# A minibinder against a cysteinyl-tRNA ligase anticodon binding domain

The target was a protein from Bacillales containing a cysteinyl-tRNA ligase anticodon binding domain, with this sequence: MSIRDTEILINKDDKENRITKSDVKEVFMEDHTVVITGKKGQELLREKTDIKKAKVREGFLYHHYPWSEQDPYADDYKLWTLEDRTVGENVNAILYERRKAIREGDKKKIKHLRMDLNELGFVVKDKGEDQYIRNFHN

The starting design was a 77-residue minibinder: QLIIPVPPNADITQFFDDDDGEYYIVIRDPDEPDQPPTLYLIKDGEITEIDLNDEELGMTFDPDDNSITFTFADDDD

Predicted starting complex, target first:
């Protein structure tokens, strides 16, 4: 990742992605994971790093990115249960499959199904085998 | 007693890293806006200076394009 005054460049797996500074709502870090949120509450980036939080924080603040000490959406998450009826059938199906993937330790499937949830307007946060979800539609 | 010398009019902030349970002091000189801040880790009664431009810690500052670069952890296991 390269942090600049107007953009963030991300090179991973021989692919270059750009995040324009104006699209960034807040940057935070938890559990050694850098998260960049967009203006609508979507996740623009979620990547682990071995860099200390203090260094990452100062890297973003040096270029005047909006840093948050806590997940700004922490209070929006709710525990998903097998009896959940508040999300659509497609979201429930993905969360059922994702629960299986967590139990089996299938890291690639866990990550892939997270991206599928993001496309449907949901963000998931795991605590052990428990899945916490939030909606980021409008 | 811990004592950190600071320039006059320094911008001093405190930061607590709750992931690792570590306190940092961040010192910025407003008269030197082109310089990165100085970080100090406060732990066990000791003060350790943390350099933002330290390639061994995986973060570098490029003065030619004013960029800060660091790497993500490999999540391929």
């Amino acid at each position: 990742m390269s942090i600049r005054d107007t953009e963030i460049l991300i090179n991973k797996d021989d692919k270059e992605n750009r995040i324009t500074k104006s699209d960034v709502k807040e940057v935070f870090m938890e559990d050694h994971t850098v998260v960049i949120t967009g203006k609508k509450g979507q996740e623009l980036l979620r990547e682990k790093t071995d860099i200390k939080k203090a260094k990452v924080r100062e890297g973003f603040l040096y270029h005047h990115y909006p840093w948050s000490e806590q997940d700004p959406y922490a209070d929006d998450y709710k525990l998903w249960t097998l009896e959940d009826r508040t999300v659509g059938e497609n979201v429930n199906a993905i969360l059922y499959e994702r629960r299986k993937a967590i139990r089996e330790g299938d890291k690639k499937k866990i990550k892939h199904l997270r991206m599928d949830l993001n496309e449907l307007g949901f963000v998931v946060k795991d605590k052990g085998e428990d899945q916490y979800i939030r909606n980021f539609h409008n | 007693q811990l004592i950190i010398p600071v320039p006059p009019n320094a911008d001093i902030t405190q930061f607590f890293d709750d992931d690792d349970g570590e306190y940092y002091i961040v010192i910025r000189d407003p008269d030197e806006p082109d310089q990165p801040p100085t970080l100090y880790l406060i732990k066990d009664g000791e003060i350790t200076e943390i350099d933002l431009n330290d390639e061994e810690l995986g973060m570098t500052f490029d003065p030619d394009d004013n960029s800060i670069t660091f790497t993500f952890a490999d999540d391929d296991d």

The site centred on a target helix running from Lys53 to His63. Beside it lay the target's N-terminal strand, including Met1 and Ile3, and a stretch from Leu45 to Lys52. The binder laid its sheet against the helix and paired its sixth strand with the N-terminal strand. All structures and effects on binding described here were computed predictions, and none was measured.

Each mutant was made from, and compared with, the baseline, meaning the best design up to that point. Mutated residues always belong to the binder.

## The sixth strand and its neighbours

The first mutant carried asparagine in place of Asp20, isoleucine in place of Glu22 and tyrosine in place of Phe70. Both acids had formed salt bridges with target Lys52, while Phe70 had paired its backbone with target Met1 and rested against target Met1, Ile3, Ile51 and Val56. The combination was predicted to be affinity-reducing. No reliable complex emerged. Lost charge pairing or a hydroxyl in a nonpolar pocket could have been responsible.

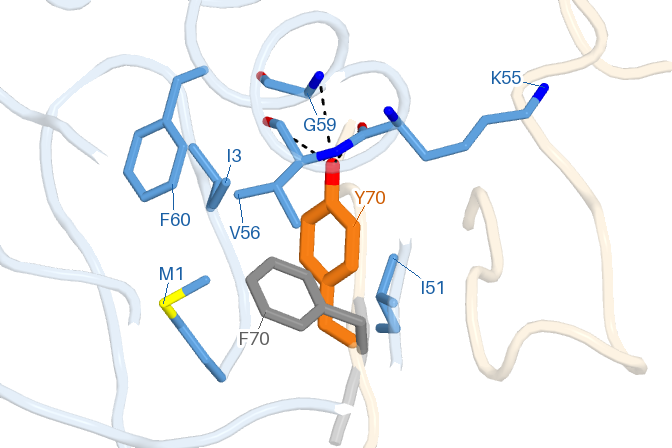
Tyrosine in place of Phe70 near target Met1, Ile3, Ile51 and Val56, with the old side chain gray, the new one orange and target residues blue. In every panel, a dashed line is a polar contact in that particular model; the description keeps to bonds found in a majority of the models.

Valine was next put in place of Ala73, which had touched target Lys48 and Thr49 and hydrogen-bonded to Lys48 backbone to backbone. Incorporating it was not expected to alter affinity. The pose was uncertain, although a backbone bond could plausibly survive a change of side chain.

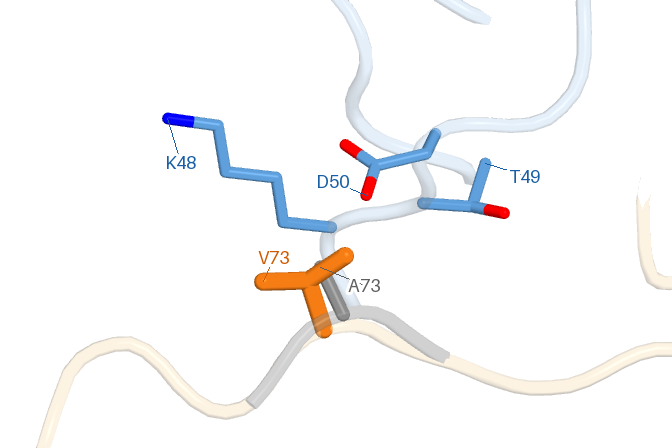
Valine in place of Ala73, beside target Lys48, Thr49 and Asp50.

Aspartate in place of Phe70 was tested alone, replacing the ring that lay among target Met1, Ile3, Ile51 and Val56. This mutant was predicted to lose affinity. Its placement was unresolved, but a short carboxylate would probably fill the pocket poorly and be costly to strip of water.

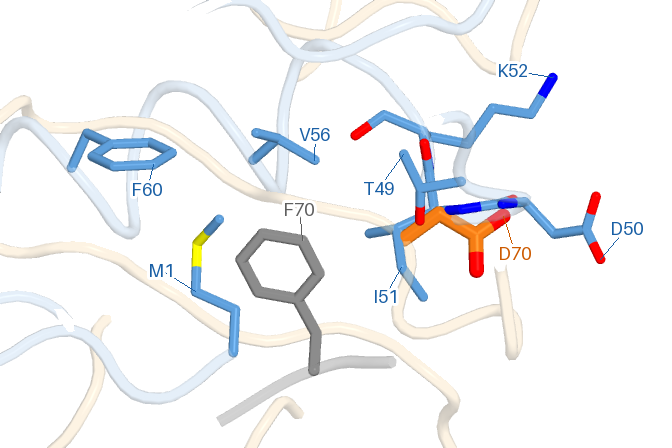
Aspartate in place of Phe70, laid onto the baseline pose near target Met1, Ile51, Val56 and Phe60.

Another mutant combined leucine in place of Phe15, glutamine in place of Leu52 and methionine in place of Ala73. Phe15 had covered target Lys53, Ala54, Arg57 and Glu69; Leu52 had met target Lys55 and Glu58; and Ala73 had adjoined target Lys48 and Thr49. The computed outcome for engagement of the target was a loss. Without a dependable structure, reduced nonpolar cover of the helix was only one possible cause.

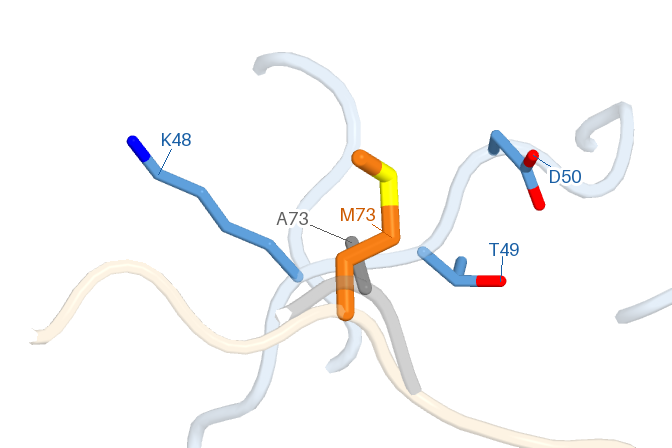
Methionine in place of Ala73, with target Lys48, Thr49 and Asp50.

## The helix and its margins

Histidine in place of Asp34 came with valine in place of Leu39 and tyrosine in place of Asp54. The backbone of Asp34 had hydrogen-bonded to target Tyr62, Leu39 had lain against target Ala54 and Glu58, and Asp54 had grazed target Lys55. With these mutations, the binder's affinity was expected to fall. The model could not settle on an arrangement, and no single mutation could be blamed.

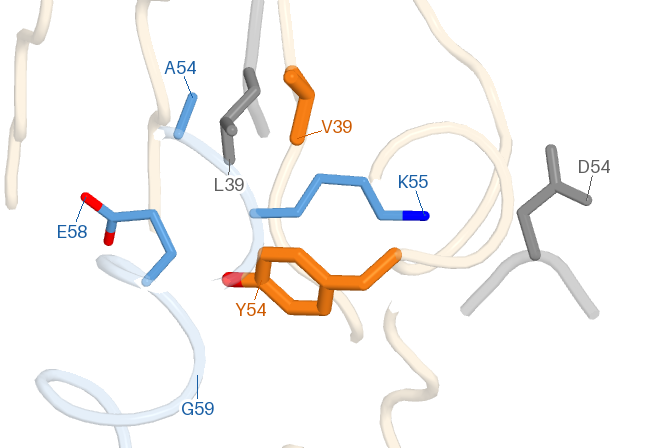
Valine in place of Leu39 and tyrosine in place of Asp54, laid onto the baseline pose by target Ala54, Lys55 and Glu58.

Asparagine in place of Leu39, the neighbour of target Ala54 and Glu58, was combined with arginine in place of Asn66 and glutamine in place of Ser67. Asn66 had hydrogen-bonded to target Tyr62 and, through its backbone, to His63; Ser67 had only brushed target Ser2, Ile3, Arg4 and His63. The mutant was predicted to bind about as strongly as the baseline. Its pose was doubtful, but the result suggested that neither Leu39 nor the Asn66 side chain was indispensable.

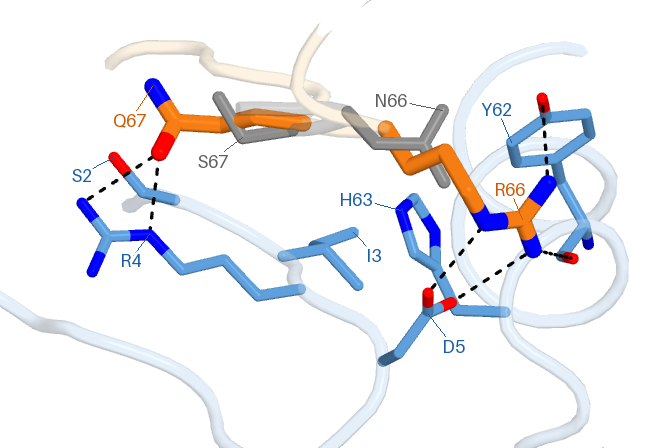
Arginine in place of Asn66 and glutamine in place of Ser67, near target Arg4, Tyr62 and His63.

Aspartate was then put in place of Ala73, next to target Lys48 and Thr49. The mutation was computed to be affinity-neutral. Although the geometry remained uncertain, tolerance of both valine and aspartate implied that side-chain character mattered little here.

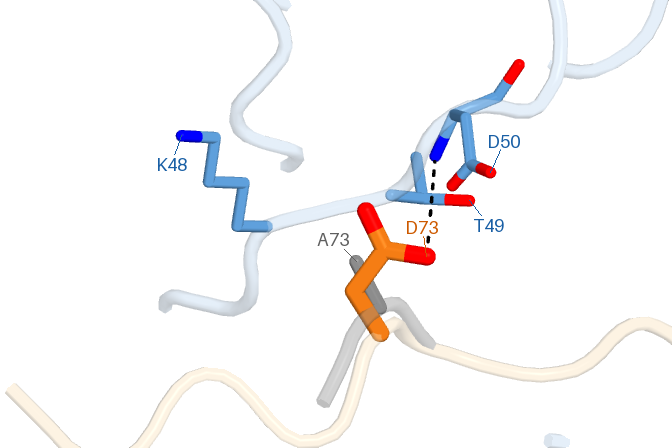
Aspartate in place of Ala73, beside target Lys48, Thr49 and Asp50.

Arginine in place of Phe72 replaced a ring that had leaned on target Met1, Leu45 and Glu47. Incorporating it was predicted to reduce affinity. No trustworthy pose was obtained. Despite the nearby target Glu47, the patch apparently preferred a nonpolar partner.

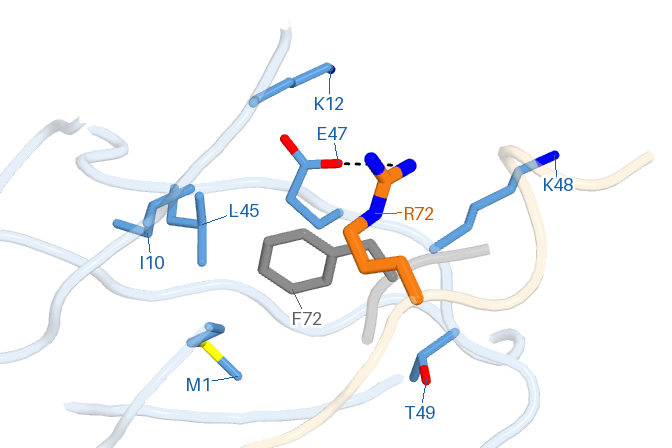
Arginine in place of Phe72, among target Met1, Leu45, Glu47 and Lys48.

The next mutant had tyrosine in place of Asp17, asparagine in place of Glu22 and histidine in place of Asp34. The original residues had met target Lys53, Lys52 and Tyr62, respectively. The mutant was expected to keep its affinity, though its position on the target was unclear. This hinted that losing Glu22 or Asp34 had not alone caused the earlier declines.

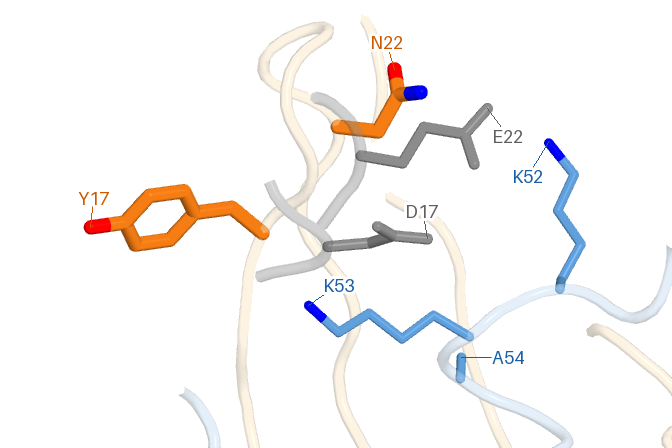
Tyrosine in place of Asp17 and asparagine in place of Glu22, laid onto the baseline pose by target Lys52, Lys53 and Ala54.

Alanine in place of Gly58 added a methyl group where the fifth strand had only skimmed target Ile51. The predicted outcome for engagement was a loss. No firm structure resulted, and so faint a contact offered no explanation. Glycine may have allowed a close approach or a backbone shape that alanine disfavored.

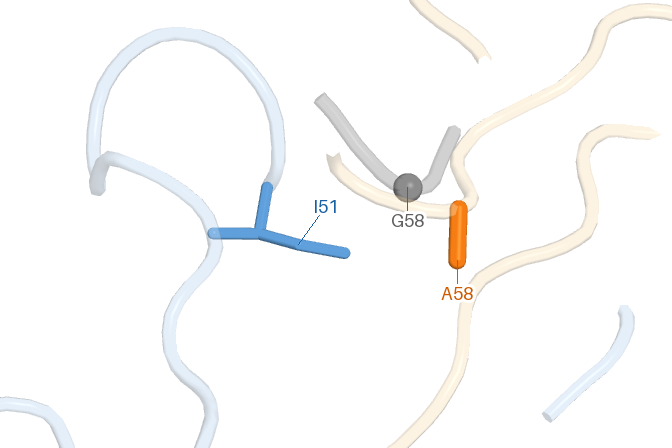
Alanine in place of Gly58, near target Ile51.

Valine in place of Pro33 was tried with aspartate in place of both Leu52 and Phe72. Pro33 had lightly touched target Tyr62, Leu52 had met target Lys55 and Glu58, and Phe72 had covered target Met1, Leu45 and Glu47. With these mutations, affinity was expected to fall. The complex was poorly defined, but either aspartate would have exchanged nonpolar contact for a charge near a target glutamate.

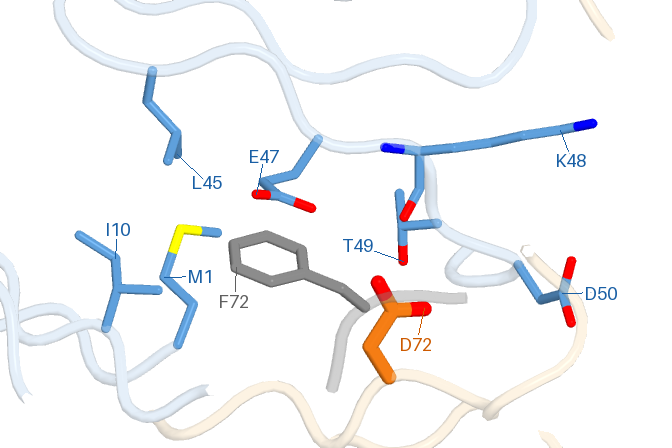
Aspartate in place of Phe72, near target Met1, Leu45 and Glu47.

## The surface around target Lys55 and Glu58

Glutamate was put in place of Val26, which had rested on target Glu58. The mutant was predicted to bind about as strongly as the baseline. Glu26 formed a salt bridge with target Arg57 but also approached target Glu58, so attraction and repulsion may have cancelled. Elsewhere, binder Asp54 paired with target Lys55 and binder Leu57 reached target Asp50 and Ile51, while binder Phe15 and Asp19 gave up some contact.

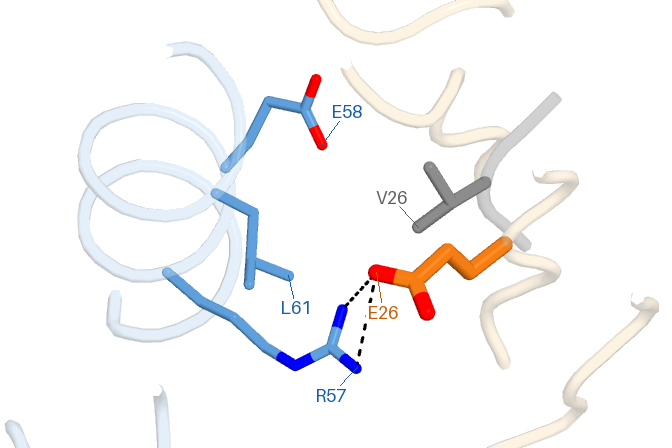
Glutamate in place of Val26, with target Arg57, Glu58 and Leu61.

Alanine in place of Tyr24 accompanied phenylalanine in place of Met59 and glutamate in place of Asp75. Tyr24 had covered target Ala54, Met59 had lain along target Lys55, and Asp75 had paired with target Lys111 while sitting near target Glu47. The set was computed to be affinity-reducing. With no credible pose, a gap at position 24 and crowding at position 59 both remained possible.

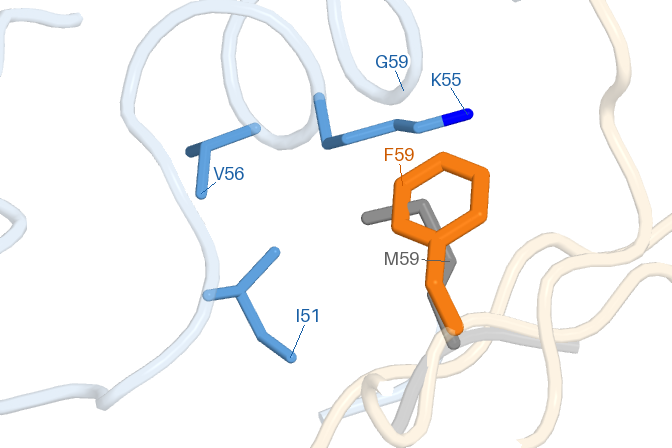
Phenylalanine in place of Met59, near target Ile51, Lys55, Val56 and Gly59.

Phenylalanine in place of Leu52 enlarged the loop residue that had touched target Lys55 and Glu58. Incorporating it was predicted to boost affinity greatly, and this mutant became the baseline. Phe52 lay against target Glu58 and made a backbone hydrogen bond to target Lys55, while binder Leu39 lost its contact with Glu58.

Binder Asp54 and Leu57 gained the same contacts as in the Glu26 mutant, so those were unlikely to explain the gain alone. More probably, the broad ring seated the loop better on the helix, where even charged side chains offer methylene groups to pack against. That reading also fitted the predicted losses in mutants with glutamine or aspartate here.

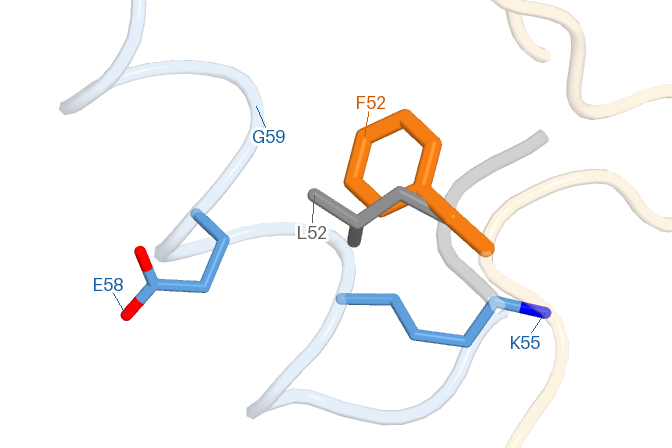
Phenylalanine in place of Leu52, with target Lys55, Glu58 and Gly59.

On this baseline, valine was put in place of Ile47, a fourth-strand residue without persistent target contact. The mutant was expected to keep its affinity, and the baseline stood. Val47 likewise stayed clear of the target, which probably made the small change immaterial.

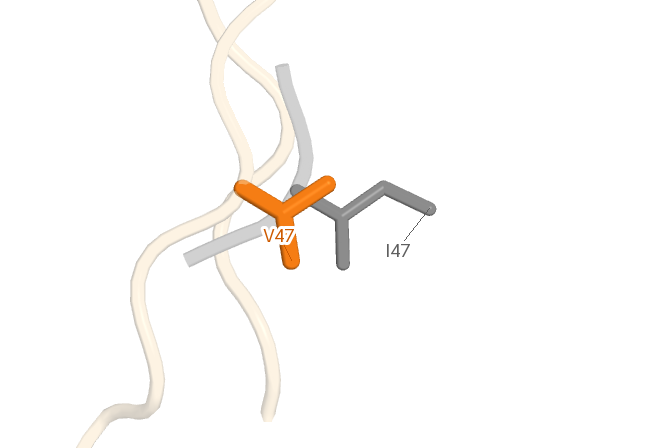
Valine in place of Ile47, with no target residue close enough to be drawn.

## Target Tyr62 and the N-terminal strand

Glutamate in place of Asp18 was combined with isoleucine in place of Pro37 and methionine in place of Phe70. Asp18 had paired with target Lys53, and Pro37 had touched target Glu58. In this baseline, Phe70 had lain among target Met1, Ile51, Val56 and Phe60. The predicted outcome for engagement was an improvement, and all three mutations joined Phe52 in a new baseline.

Glu18 made no lasting contact, whereas Ile37 settled against target Tyr62, as did binder Arg28 and Pro36. Met70 preserved the backbone pairing with target Met1 and touched target Met1, Val56 and Phe60. Binder Phe72 reached target Thr49, while binder Phe15 and Asp19 lost peripheral contacts. Better cover of Tyr62 or a flexible nonpolar fit at position 70 may have helped, but neither was tested alone.

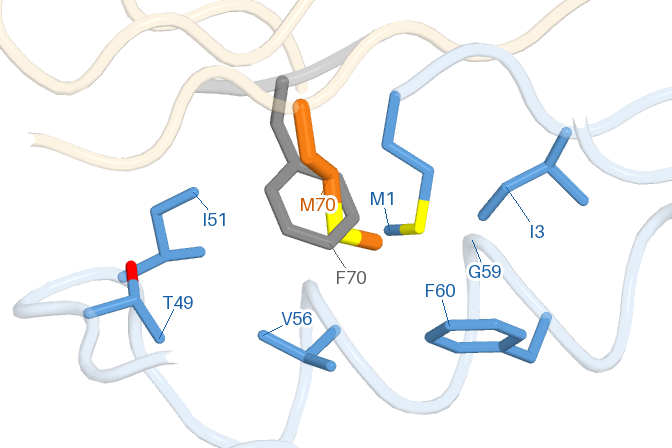
Methionine in place of Phe70, among target Met1, Ile3, Val56 and Phe60.

Isoleucine in place of Leu39 was then tried with asparagine in place of Asp65 and threonine in place of Ser67. Leu39 had rested on target Ala54 and Lys55, Asp65 had formed a salt bridge with target Arg4, and Ser67 had grazed target Ser2, Ile3, Arg4 and His63. With these mutations, affinity was expected to fall sharply, so the baseline was retained.

Ile39 met target Lys55 and Glu58, Asn65 held no stable contact, and Thr67 touched target Ser2 and hydrogen-bonded to Arg4. Binder Asp20 and Asp54 lost their salt bridges, and binder Arg28 left target Tyr62. Lost charge pairing may have outweighed new packing by binder Ile37, Ile50 and Met70, although the mutations could not be separated.

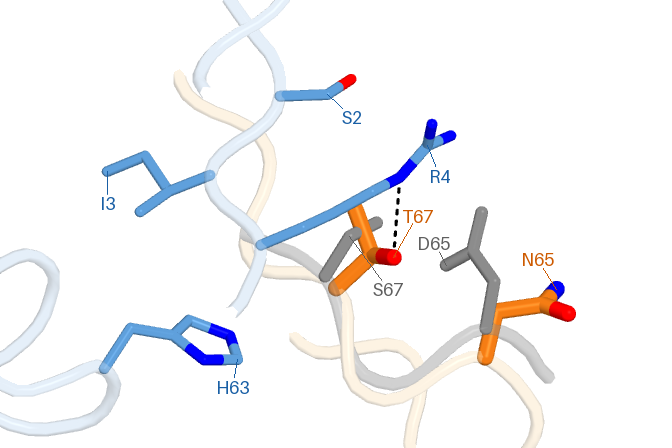
Threonine in place of Ser67 and asparagine in place of Asp65, near target Ser2, Ile3, Arg4 and His63.

## The interface as a whole

The best design carried Glu18, Ile37, Phe52 and Met70. It had a confidently modelled interface and was predicted to bind far better than the starting design.

Its sequence was: QLIIPVPPNADITQFFDEDDGEYYIVIRDPDEPDQPITLYLIKDGEITEIDFNDEELGMTFDPDDNSITMTFADDDD

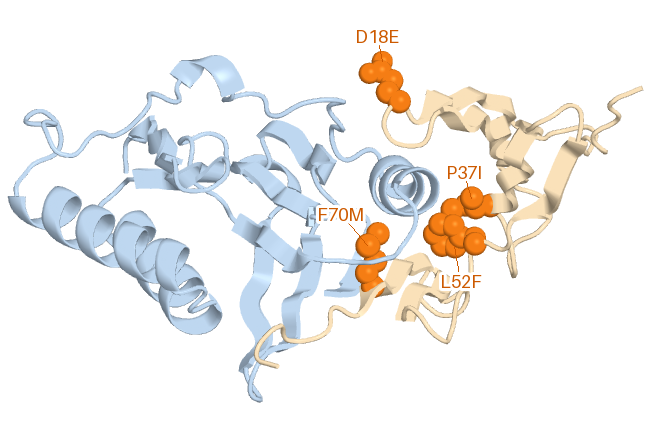
The final complex, with the target pale blue, the binder pale orange and side chains that differ from the start as orange spheres.

The predictions favored nonpolar cover of the target helix, most clearly an aromatic ring at binder position 52, over target Glu58 and Gly59. They also favored hydrophobic side chains at binder positions 70 and 72, methionine or phenylalanine at the former and phenylalanine at the latter, with binder Ile68 and Met70 pairing their backbones with the target's N-terminal strand. On less direct evidence, they supported Ile37 against target Tyr62, Phe15 and Tyr24 over target Ala54, and acids at binder positions 20, 54 and 65 facing target Lys52, Lys55 and Arg4.

Binder positions 26, 47 and 73 tolerated the single mutations tried. The predictions argued against charge at binder positions 70 and 72, against even a methyl group at Gly58 and, more tentatively, against polar residues at position 52 or the loss of several salt bridges together.